# Mutating a minibinder against a stress-response A/B barrel protein

The surface this minibinder covers is mostly helical, with a stretch of strand and a few loop residues alongside. It mixes hydrophobic side chains with polar and charged ones, and it belongs to a stress-response A/B barrel domain-containing protein from the flowering plant group Pentapetalae.

The target sequence, possibly one domain of the full protein: MANEFKHLVLVKFKGDVVVEDILKGLEKLVQEMDIVKSFVWGKDVESHEMLTQGFTHAIIMTFNSKEDYQTFVSHPNHAGFSTTFATVIDKAVLLDFPAISVKAT

The starting binder, 85 residues long: SEELERLIREARRLIEEARRAGGPDEELIRRMREFLERVPREGNAGLLAQMMLHHMPPEGEPESWEAMIISLEALLELLEERRRQ

The two are predicted to dock like this:
């Protein structure tokens, strides 16, 4: 069986950004593209900056394959969103990987 | 700075030539990659340039020429903002 492919983004938004509005834009993009198997995001609830290294939000997308991820990031609508995204963040970490699923809980 | 001005001029040329080409061109793709590698890694321009490099196939054509042009235009705007600071 082929592994699912994960796109993980850690991000720090600029101080004057209405983060919910930005992420709603990403939600709409994801809803328009069937190849995104799941999409979640959340704000970090910890106050320990040394452990978070200043990142405030996480975004996780799941695809059935690396190829589906590549189709998603290559789409002109994604390019439009990502260029806006680049203007409203201070920094990001991107990790893209075929997931190794380990049975737990 | 002089390097920032050179980057801005090359971005404008790449965008203009990419629009004129109307589709993937091997020499333009090579120049785009070389250009992106020269963008300083600091700031939003550096982040966007690294994201663009990450998404480019190591060989062959990008999946969407339009997406590449959109990203280059945004990168140019970020470089121009840095010049104004």
């Amino acid at each position: 069986m082929a592994n699912e492919f994960k796109h993980l983004v850690l991000v720090k938004f600029k101080g004057d950004v209405v983060v919910e509005d930005i992420l709603k834009g990403l939600e709409k993009l994801v809803q328009e593209m069937d190849i995104v198997k799941s999409f979640v995001w959340g704000k970090d609830v910890e106050s320990h900056e040394m452990l978070t290294q200043g990142f405030t939000h996480a975004i996780i997308m799941t695809f059935n394959s690396k190829e589906d991820y590549q189709t998603f990031v290559s789409h002109p609508n994604h390019a439009g969103f990502s260029t806006t995204f680049a203007t409203v963040i201070d920094k990001a970490v991107l990790l893209d990987f075929p997931a190794i699923s380990v049975k737990a809980t | 700075s002089e390097e920032l001005e050179r980057l801005i001029r090359e971005a404008r040329r790449l965008i203009e030539e990419a629009r004129r080409a109307g589709g993937p061109d091997e020499e333009l793709i090579r120049r785009m990659r070389e250009f992106l590698e020269r963008v300083p890694r600091e700031g939003n321009a550096g982040l966007l340039a690294q994201m663009m490099l990450h998404h480019m196939p190591p060989e062959g054509e990008p999946e969407s020429w339009e997406a590449m042009i959109i990203s280059l235009e945004a990168l140019l705007e970020l470089l121009e903002e840095r010049r104004r600071q």

All structures and outcomes here are computed predictions, and none has been measured in an experiment. Each variant is made from the template, meaning the best design so far, and is compared with it. Mutations are always in the binder.

1. What does E63K/I70L do? Glu63, in a binder loop, touches the target's Gln70 and hydrogen-bonds to Ser74, while Ile70 in helix 4 rests on the target's Pro76 and Ala79. Predicted affinity falls. The variant cannot be placed reliably on the target, so there are no contacts to show whether the charge reversal or the reshaped hydrophobic side chain is responsible.

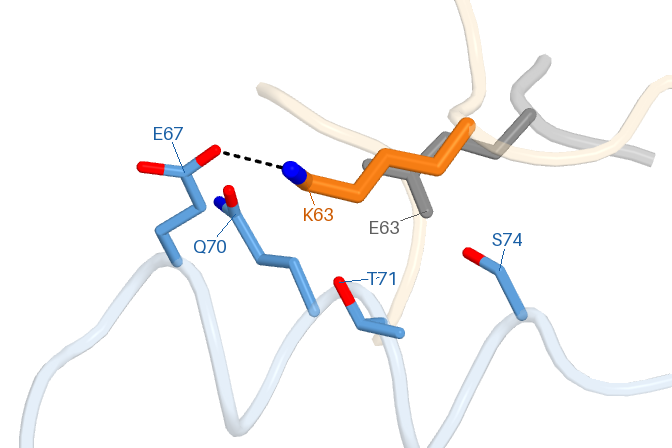
E63K near the target's Glu67, Gln70, Thr71 and Ser74, with the old side chain gray, the new one orange and target residues blue. Throughout, dashed lines are the polar contacts of just the one model drawn; the description keeps to bonds found in a majority of the models.

2. How does E63Q/A67F compare? Glu63 again starts beside the target's Gln70 and Ser74, and Ala67 in helix 4 grazes the target's Ser74, His75, Pro76 and Ala79. The pair is predicted to weaken binding. Its position is uncertain. Phenylalanine may be too bulky for the alanine's space, though neither mutation is tested alone.

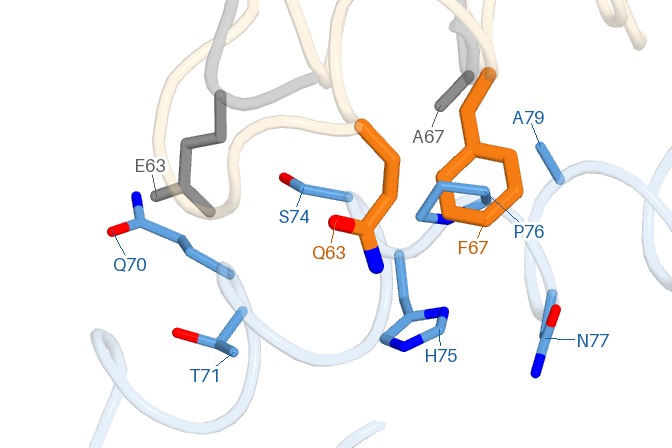
E63Q/A67F laid onto the template's pose, near the target's Gln70, Ser74, His75 and Pro76.

3. What happens with N44E? Asn44, in helix 3, hydrogen-bonds to the target's Lys14. Predicted affinity stays about level, and the template keeps asparagine. The glutamate forms a salt bridge with Lys14 and touches the target's Thr87, but the cost of drawing charged groups out of water may offset their attraction.

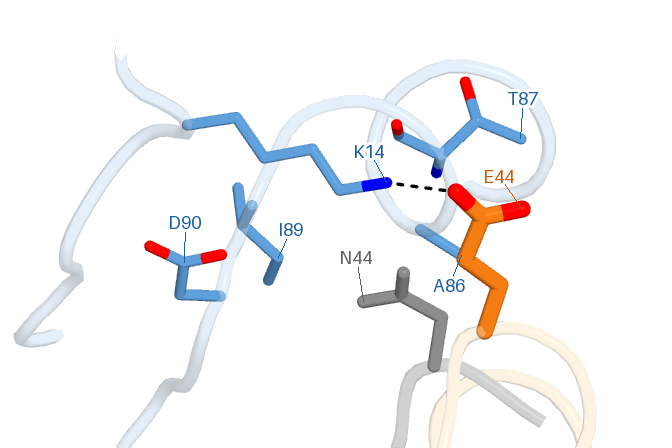
N44E beside the target's Lys14, Ala86 and Thr87.

4. What about L47I/H55D, both in helix 3? Leu47 lies against the target's Ile89, and His55 against its Val73. Predicted affinity rises, and this becomes the template. Ile47 reaches both Ala86 and Ile89, Asp55 only brushes Val73 and His78, and the binder's Met51 picks up the target's Ser82. A closer hydrophobic fit is plausible, but either mutation could account for the gain.

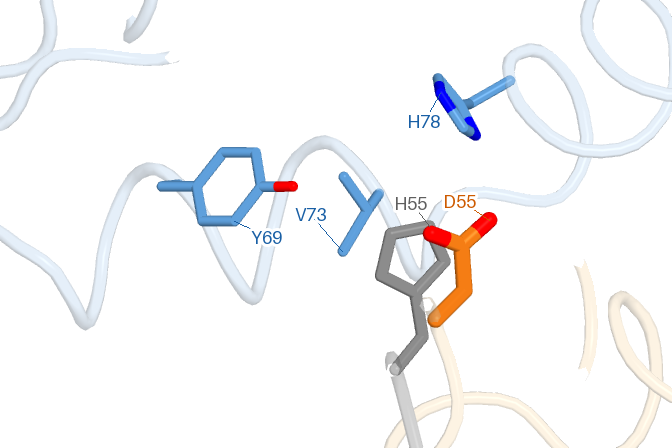
H55D with the target's Tyr69, Val73 and His78.

5. What follows from H54L? His54, in helix 3, leans on the target's Leu94 and hydrogen-bonds to Asp96, both strand residues. Predicted affinity falls sharply, and no dependable arrangement of the complex emerges. Leucine's side chain cannot hydrogen-bond, which suggests that the link to Asp96 helps locate the binder.

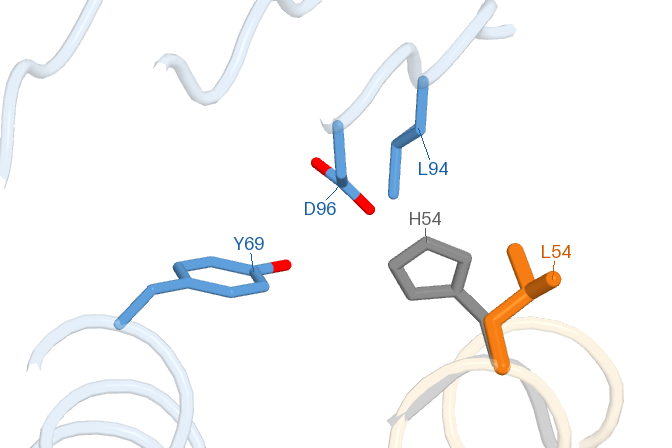
H54L laid onto the template's pose, with the target's Tyr69, Leu94 and Asp96.

6. Where does E26P/E63R lead? Glu26, in helix 2, has no lasting contact with the target, while Glu63 touches its Gln70 and Ser74. The pair is predicted to strengthen binding, and both mutations carry forward. Arg63 keeps those contacts and hydrogen-bonds to the target's Gln70 and Thr71. Its long reach may help, although Pro26, still outside the interface, could act through the binder's fold.

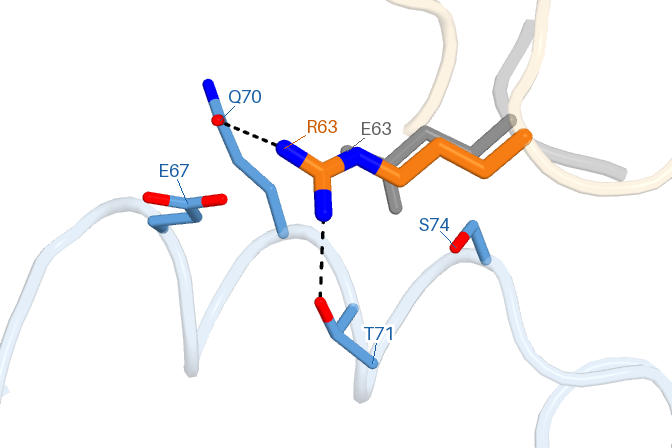
E63R among the target's Glu67, Gln70, Thr71 and Ser74.

7. How does L48S/R63Y fare? Leu48, in helix 3, covers the target's Thr83 and Ala86, and Arg63 engages its Gln70, Thr71 and Ser74. Predicted affinity hardly moves, so the template stands. Ser48 only skims Ala86 and Tyr63 holds no steady contact. Meanwhile, the binder's Asn44 and Ser64 gain hydrogen bonds to the target backbone, which may compensate.

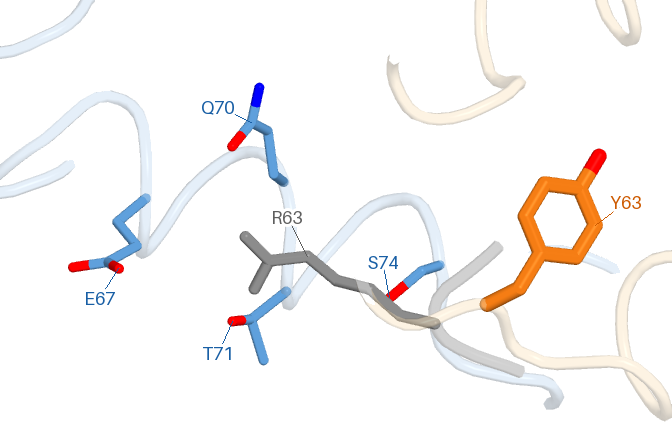
R63Y with the target's Glu67, Gln70, Thr71 and Ser74.

8. What does M51F change? Met51, in helix 3, sits against the target's Ser82, Phe85 and Ala86. Predicted affinity rises, and Phe51 joins the template. The ring keeps Phe85 and Ala86 and trades Ser82 for Ile89 and Ala92. This single mutation earns the credit, probably because a rigid aromatic ring fills the hydrophobic patch better than flexible methionine.

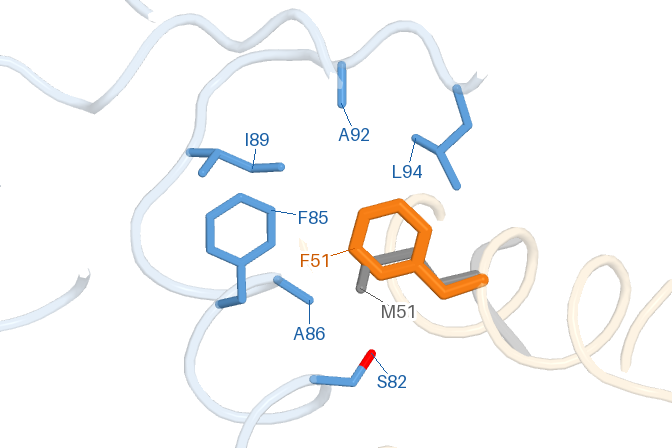
M51F among the target's Ser82, Phe85, Ala86, Ile89 and Ala92.

9. What does H54L do on this newer template? His54 still touches the target's Leu94 and hydrogen-bonds to Asp96. Once more, the mutation is predicted to weaken binding greatly. Leu54 makes only glancing contact with the target's Tyr69, Val73 and Leu94, and the binder's Glu66 and Ile70 lose their hold around Pro76. Removing the hydrogen bond appears to unsettle helix 4 as well.

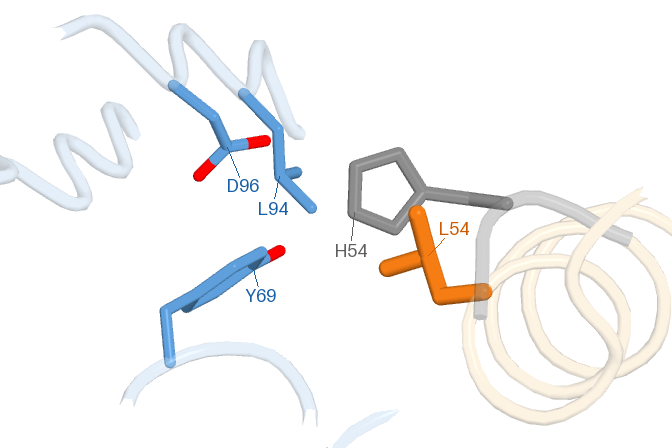
H54L beside the target's Tyr69, Leu94 and Asp96.

10. What comes of H54W/S71L? His54 pairs with the target's Leu94 and Asp96, while Ser71 in helix 4 just reaches its Ala79 and Thr83. Predicted affinity falls steeply. Yet Trp54 keeps both partners, hydrogen bond included, and Leu71 settles on Ala79. The binder's Leu78 loses the target's Thr87, but the contacts do not readily explain so large a drop.

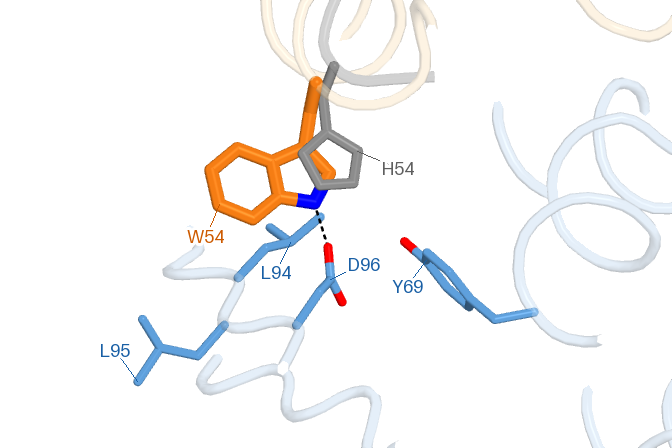
H54W with the target's Tyr69, Leu94, Leu95 and Asp96.

11. How does the interface take I47M/F51W? Ile47 contacts the target's Ala86 and Ile89, which Phe51 also covers, along with Phe85 and Ala92. The variant is predicted to weaken binding substantially. Met47 keeps the isoleucine's partners, while Trp51 exchanges Ala86 for Leu94. The new side chains may fit their shared patch less well, though this variant cannot separate their effects.

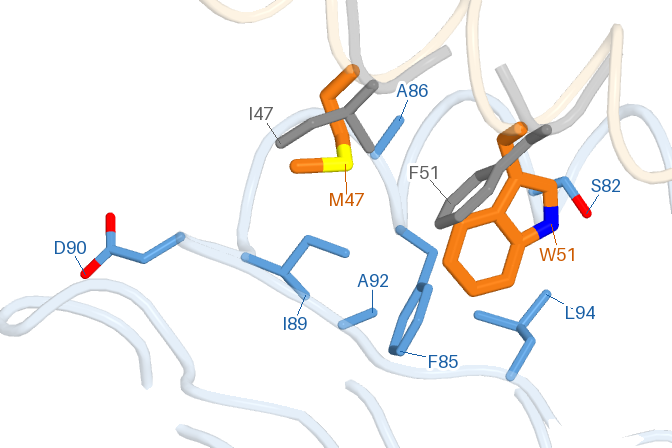
I47M/F51W near the target's Phe85, Ala86, Ile89, Ala92 and Leu94.

12. And F51W alone? Phe51 starts against the target's Phe85, Ala86, Ile89 and Ala92. Predicted affinity falls by a wide margin, so tryptophan is enough to cause a large loss. It again gives up Ala86 and reaches Leu94. The likely reading is that the double ring cannot sit where phenylalanine does.

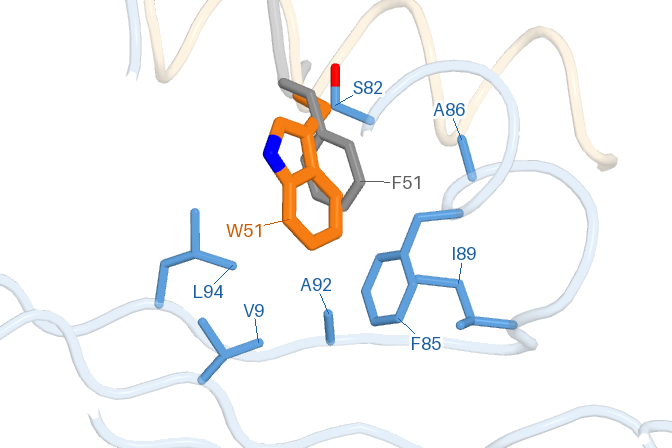
F51W among the target's Val9, Phe85, Ala86, Ile89, Ala92 and Leu94.

13. What is the effect of I47W/D55Q? Ile47 rests on the target's Ala86 and Ile89, and Asp55 lightly meets its Val73 and His78. Predicted affinity falls heavily. Trp47 spreads onto Phe85, Ala92 and Leu94 too, and Gln55 contacts Val73. However, the binder's Asn44 loses Lys14 and Thr87, and its Leu48 loses Thr83. The large ring may gain its contacts by displacing its neighbours.

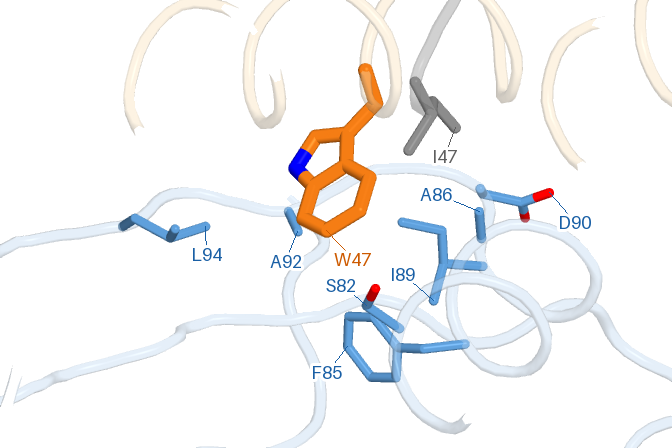
I47W with the target's Phe85, Ala86, Ile89, Ala92 and Leu94.

14. What does E66L/A67K do in helix 4? Glu66 lies on the target's Pro76, and Ala67 sits at the edge of contact with Ser74, His75, Pro76 and Ala79. The pair is predicted to weaken binding severely and leaves the binder's placement unresolved. Lysine may crowd a tight spot, but losing Glu66 could matter too.

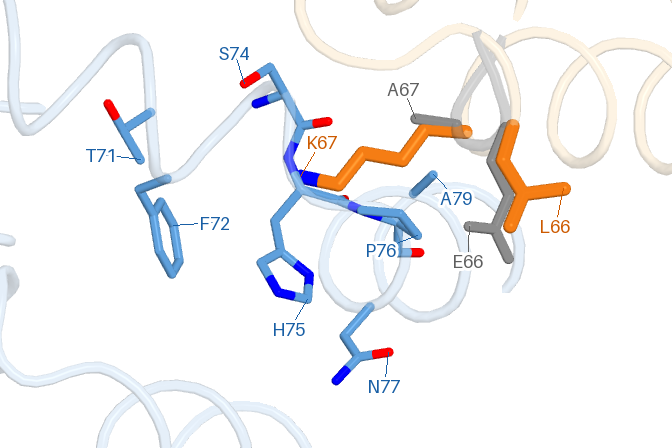
E66L/A67K laid onto the template's pose, near the target's Ser74, His75, Pro76 and Ala79.

15. How does L48G/A67V turn out? Leu48 contacts the target's Thr83 and Ala86, while Ala67 grazes the surface around its Pro76. Predicted affinity falls a long way. Gly48 scarcely reaches Ala86. Val67 meets Pro76 and Ala79, but the binder's Glu66 and Ile70 lose their contacts there. Valine may prop helix 4 away from the target, and glycine may destabilize helix 3.

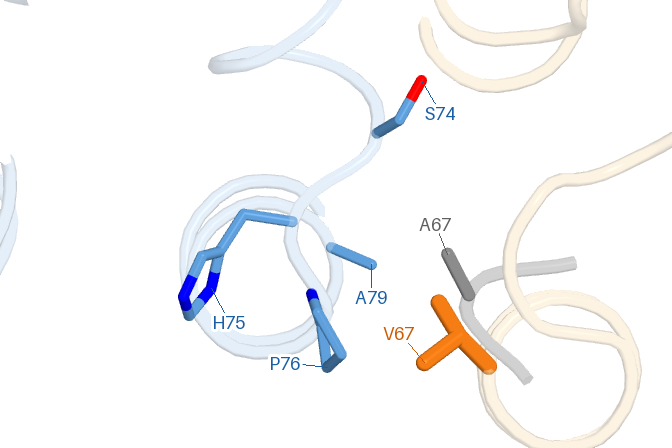
A67V beside the target's Ser74, His75, Pro76 and Ala79.

16. What happens under I47V/H54W? Ile47 touches the target's Ala86 and Ile89, and His54 its Leu94 and Asp96. The combination is predicted to weaken binding markedly, with no trustworthy structure to inspect. Both variants containing Trp54 fare poorly, which casts suspicion on the larger ring, although each carries a second mutation.

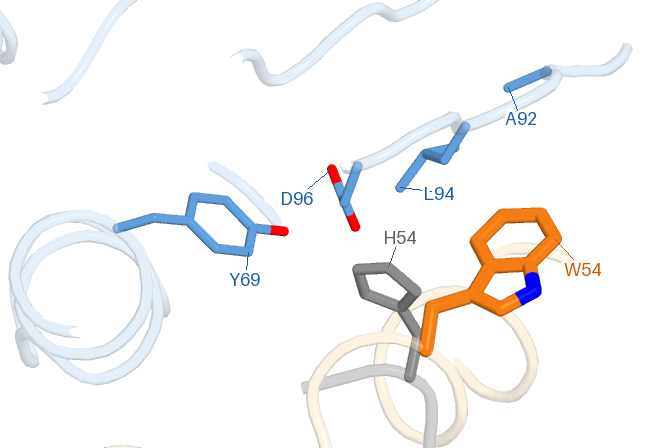
H54W near the target's Tyr69, Ala92, Leu94 and Asp96.

17. How does S71Y compare? Ser71 makes only faint contact with the target's Ala79 and Thr83. Predicted affinity rises, and the variant becomes the template. Tyr71 lies across Ala79, Ser82 and Thr83. Its broad ring probably covers a stretch of the target's helix that serine is too short to use.

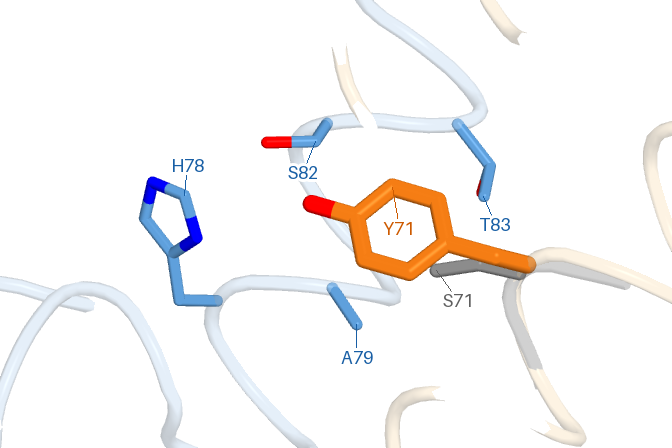
S71Y with the target's His78, Ala79, Ser82 and Thr83.

18. What results from I47F/A74L? Ile47 sits on the target's Ala86 and Ile89, and Ala74 in helix 4 on its Thr83. Predicted affinity falls sharply. The binder shifts, with Phe47 moving to Ala92 and Leu94, and Leu74 touching Ser82, Thr83 and Ala86. The binder's Asn44 loses its hydrogen bonds to Lys14 and the Ala86 backbone. Extra bulk at either position may force the move.

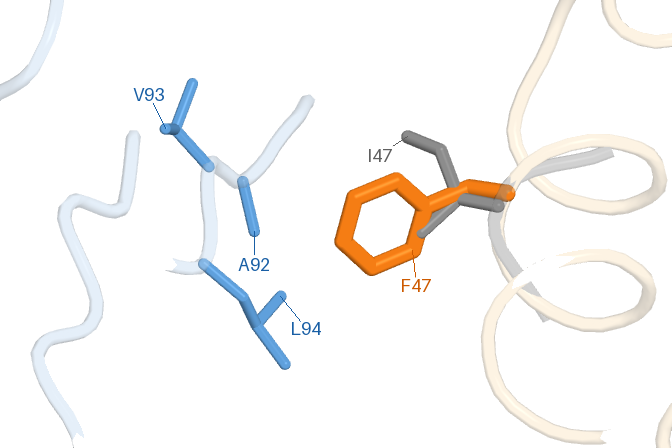
I47F near the target's Ala92, Val93 and Leu94, with the old binder laid onto the new pose.

19. What does I47N/L48M do? Ile47 contacts the target's Ala86 and Ile89, and Leu48 its Thr83 and Ala86. The pair is predicted to weaken binding greatly. Both new residues keep those partners, and Asn47 adds hydrogen bonds to the backbone of Ala86 and Ile89. However, the binder's Asn44 loses its bond to Ala86, Glu66 leaves Pro76, and Tyr71 trades Thr83 for hydrogen bonds to the target's His78 and Val73 backbone. Polar bonds may be a poor substitute for hydrophobic contact here, though Met48 could share the blame.

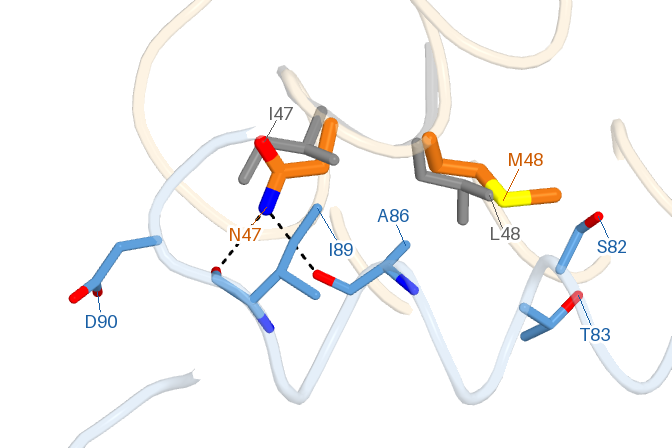
I47N/L48M among the target's Ser82, Thr83, Ala86 and Ile89.

The best design overall is variant 17, which carries E26P/L47I/M51F/H55D/E63R/S71Y. Its predicted affinity is far above that of the starting binder, and its interface is modelled with confidence.

Its sequence: SEELERLIREARRLIEEARRAGGPDPELIRRMREFLERVPREGNAGILAQFMLHDMPPEGEPRSWEAMIIYLEALLELLEERRRQ

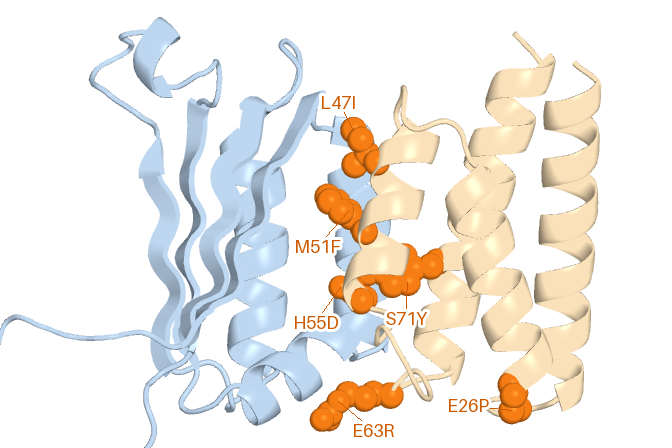
The whole final complex, with the target pale blue, the binder pale orange and the side chains that differ from the start as orange spheres.

What does this target want from a binder? The predictions favor closely fitted hydrophobic side chains over the target's Phe85, Ala86 and Ile89. At binder position 51, phenylalanine does better than methionine or tryptophan. Isoleucine is favored at 47, beside Leu48, though every change at those two positions comes with a second mutation.

Polar residues flank that patch. The predictions strongly favor the binder's His54, which hydrogen-bonds to the target's Asp96, over leucine. At 44, either asparagine or glutamate can partner the target's Lys14. In the binder's loop, Arg63 ends with a salt bridge to the target's Glu67 and a hydrogen bond to Gln70, although one variant does about as well without it. Pro26 and Asp55 are carried along with no separate evidence of benefit.

Along helix 4, the predictions favor tyrosine at 71 over the target's Ala79, Ser82 and Thr83, with the binder's Glu66 and Ile70 left against Pro76. They argue most clearly against leucine at 54 and tryptophan at 51. More tentatively, because the evidence comes from paired mutations, they disfavor aromatic residues or asparagine at 47, glycine at 48, tryptophan at 54, and larger replacements for the alanines at 67 and 74.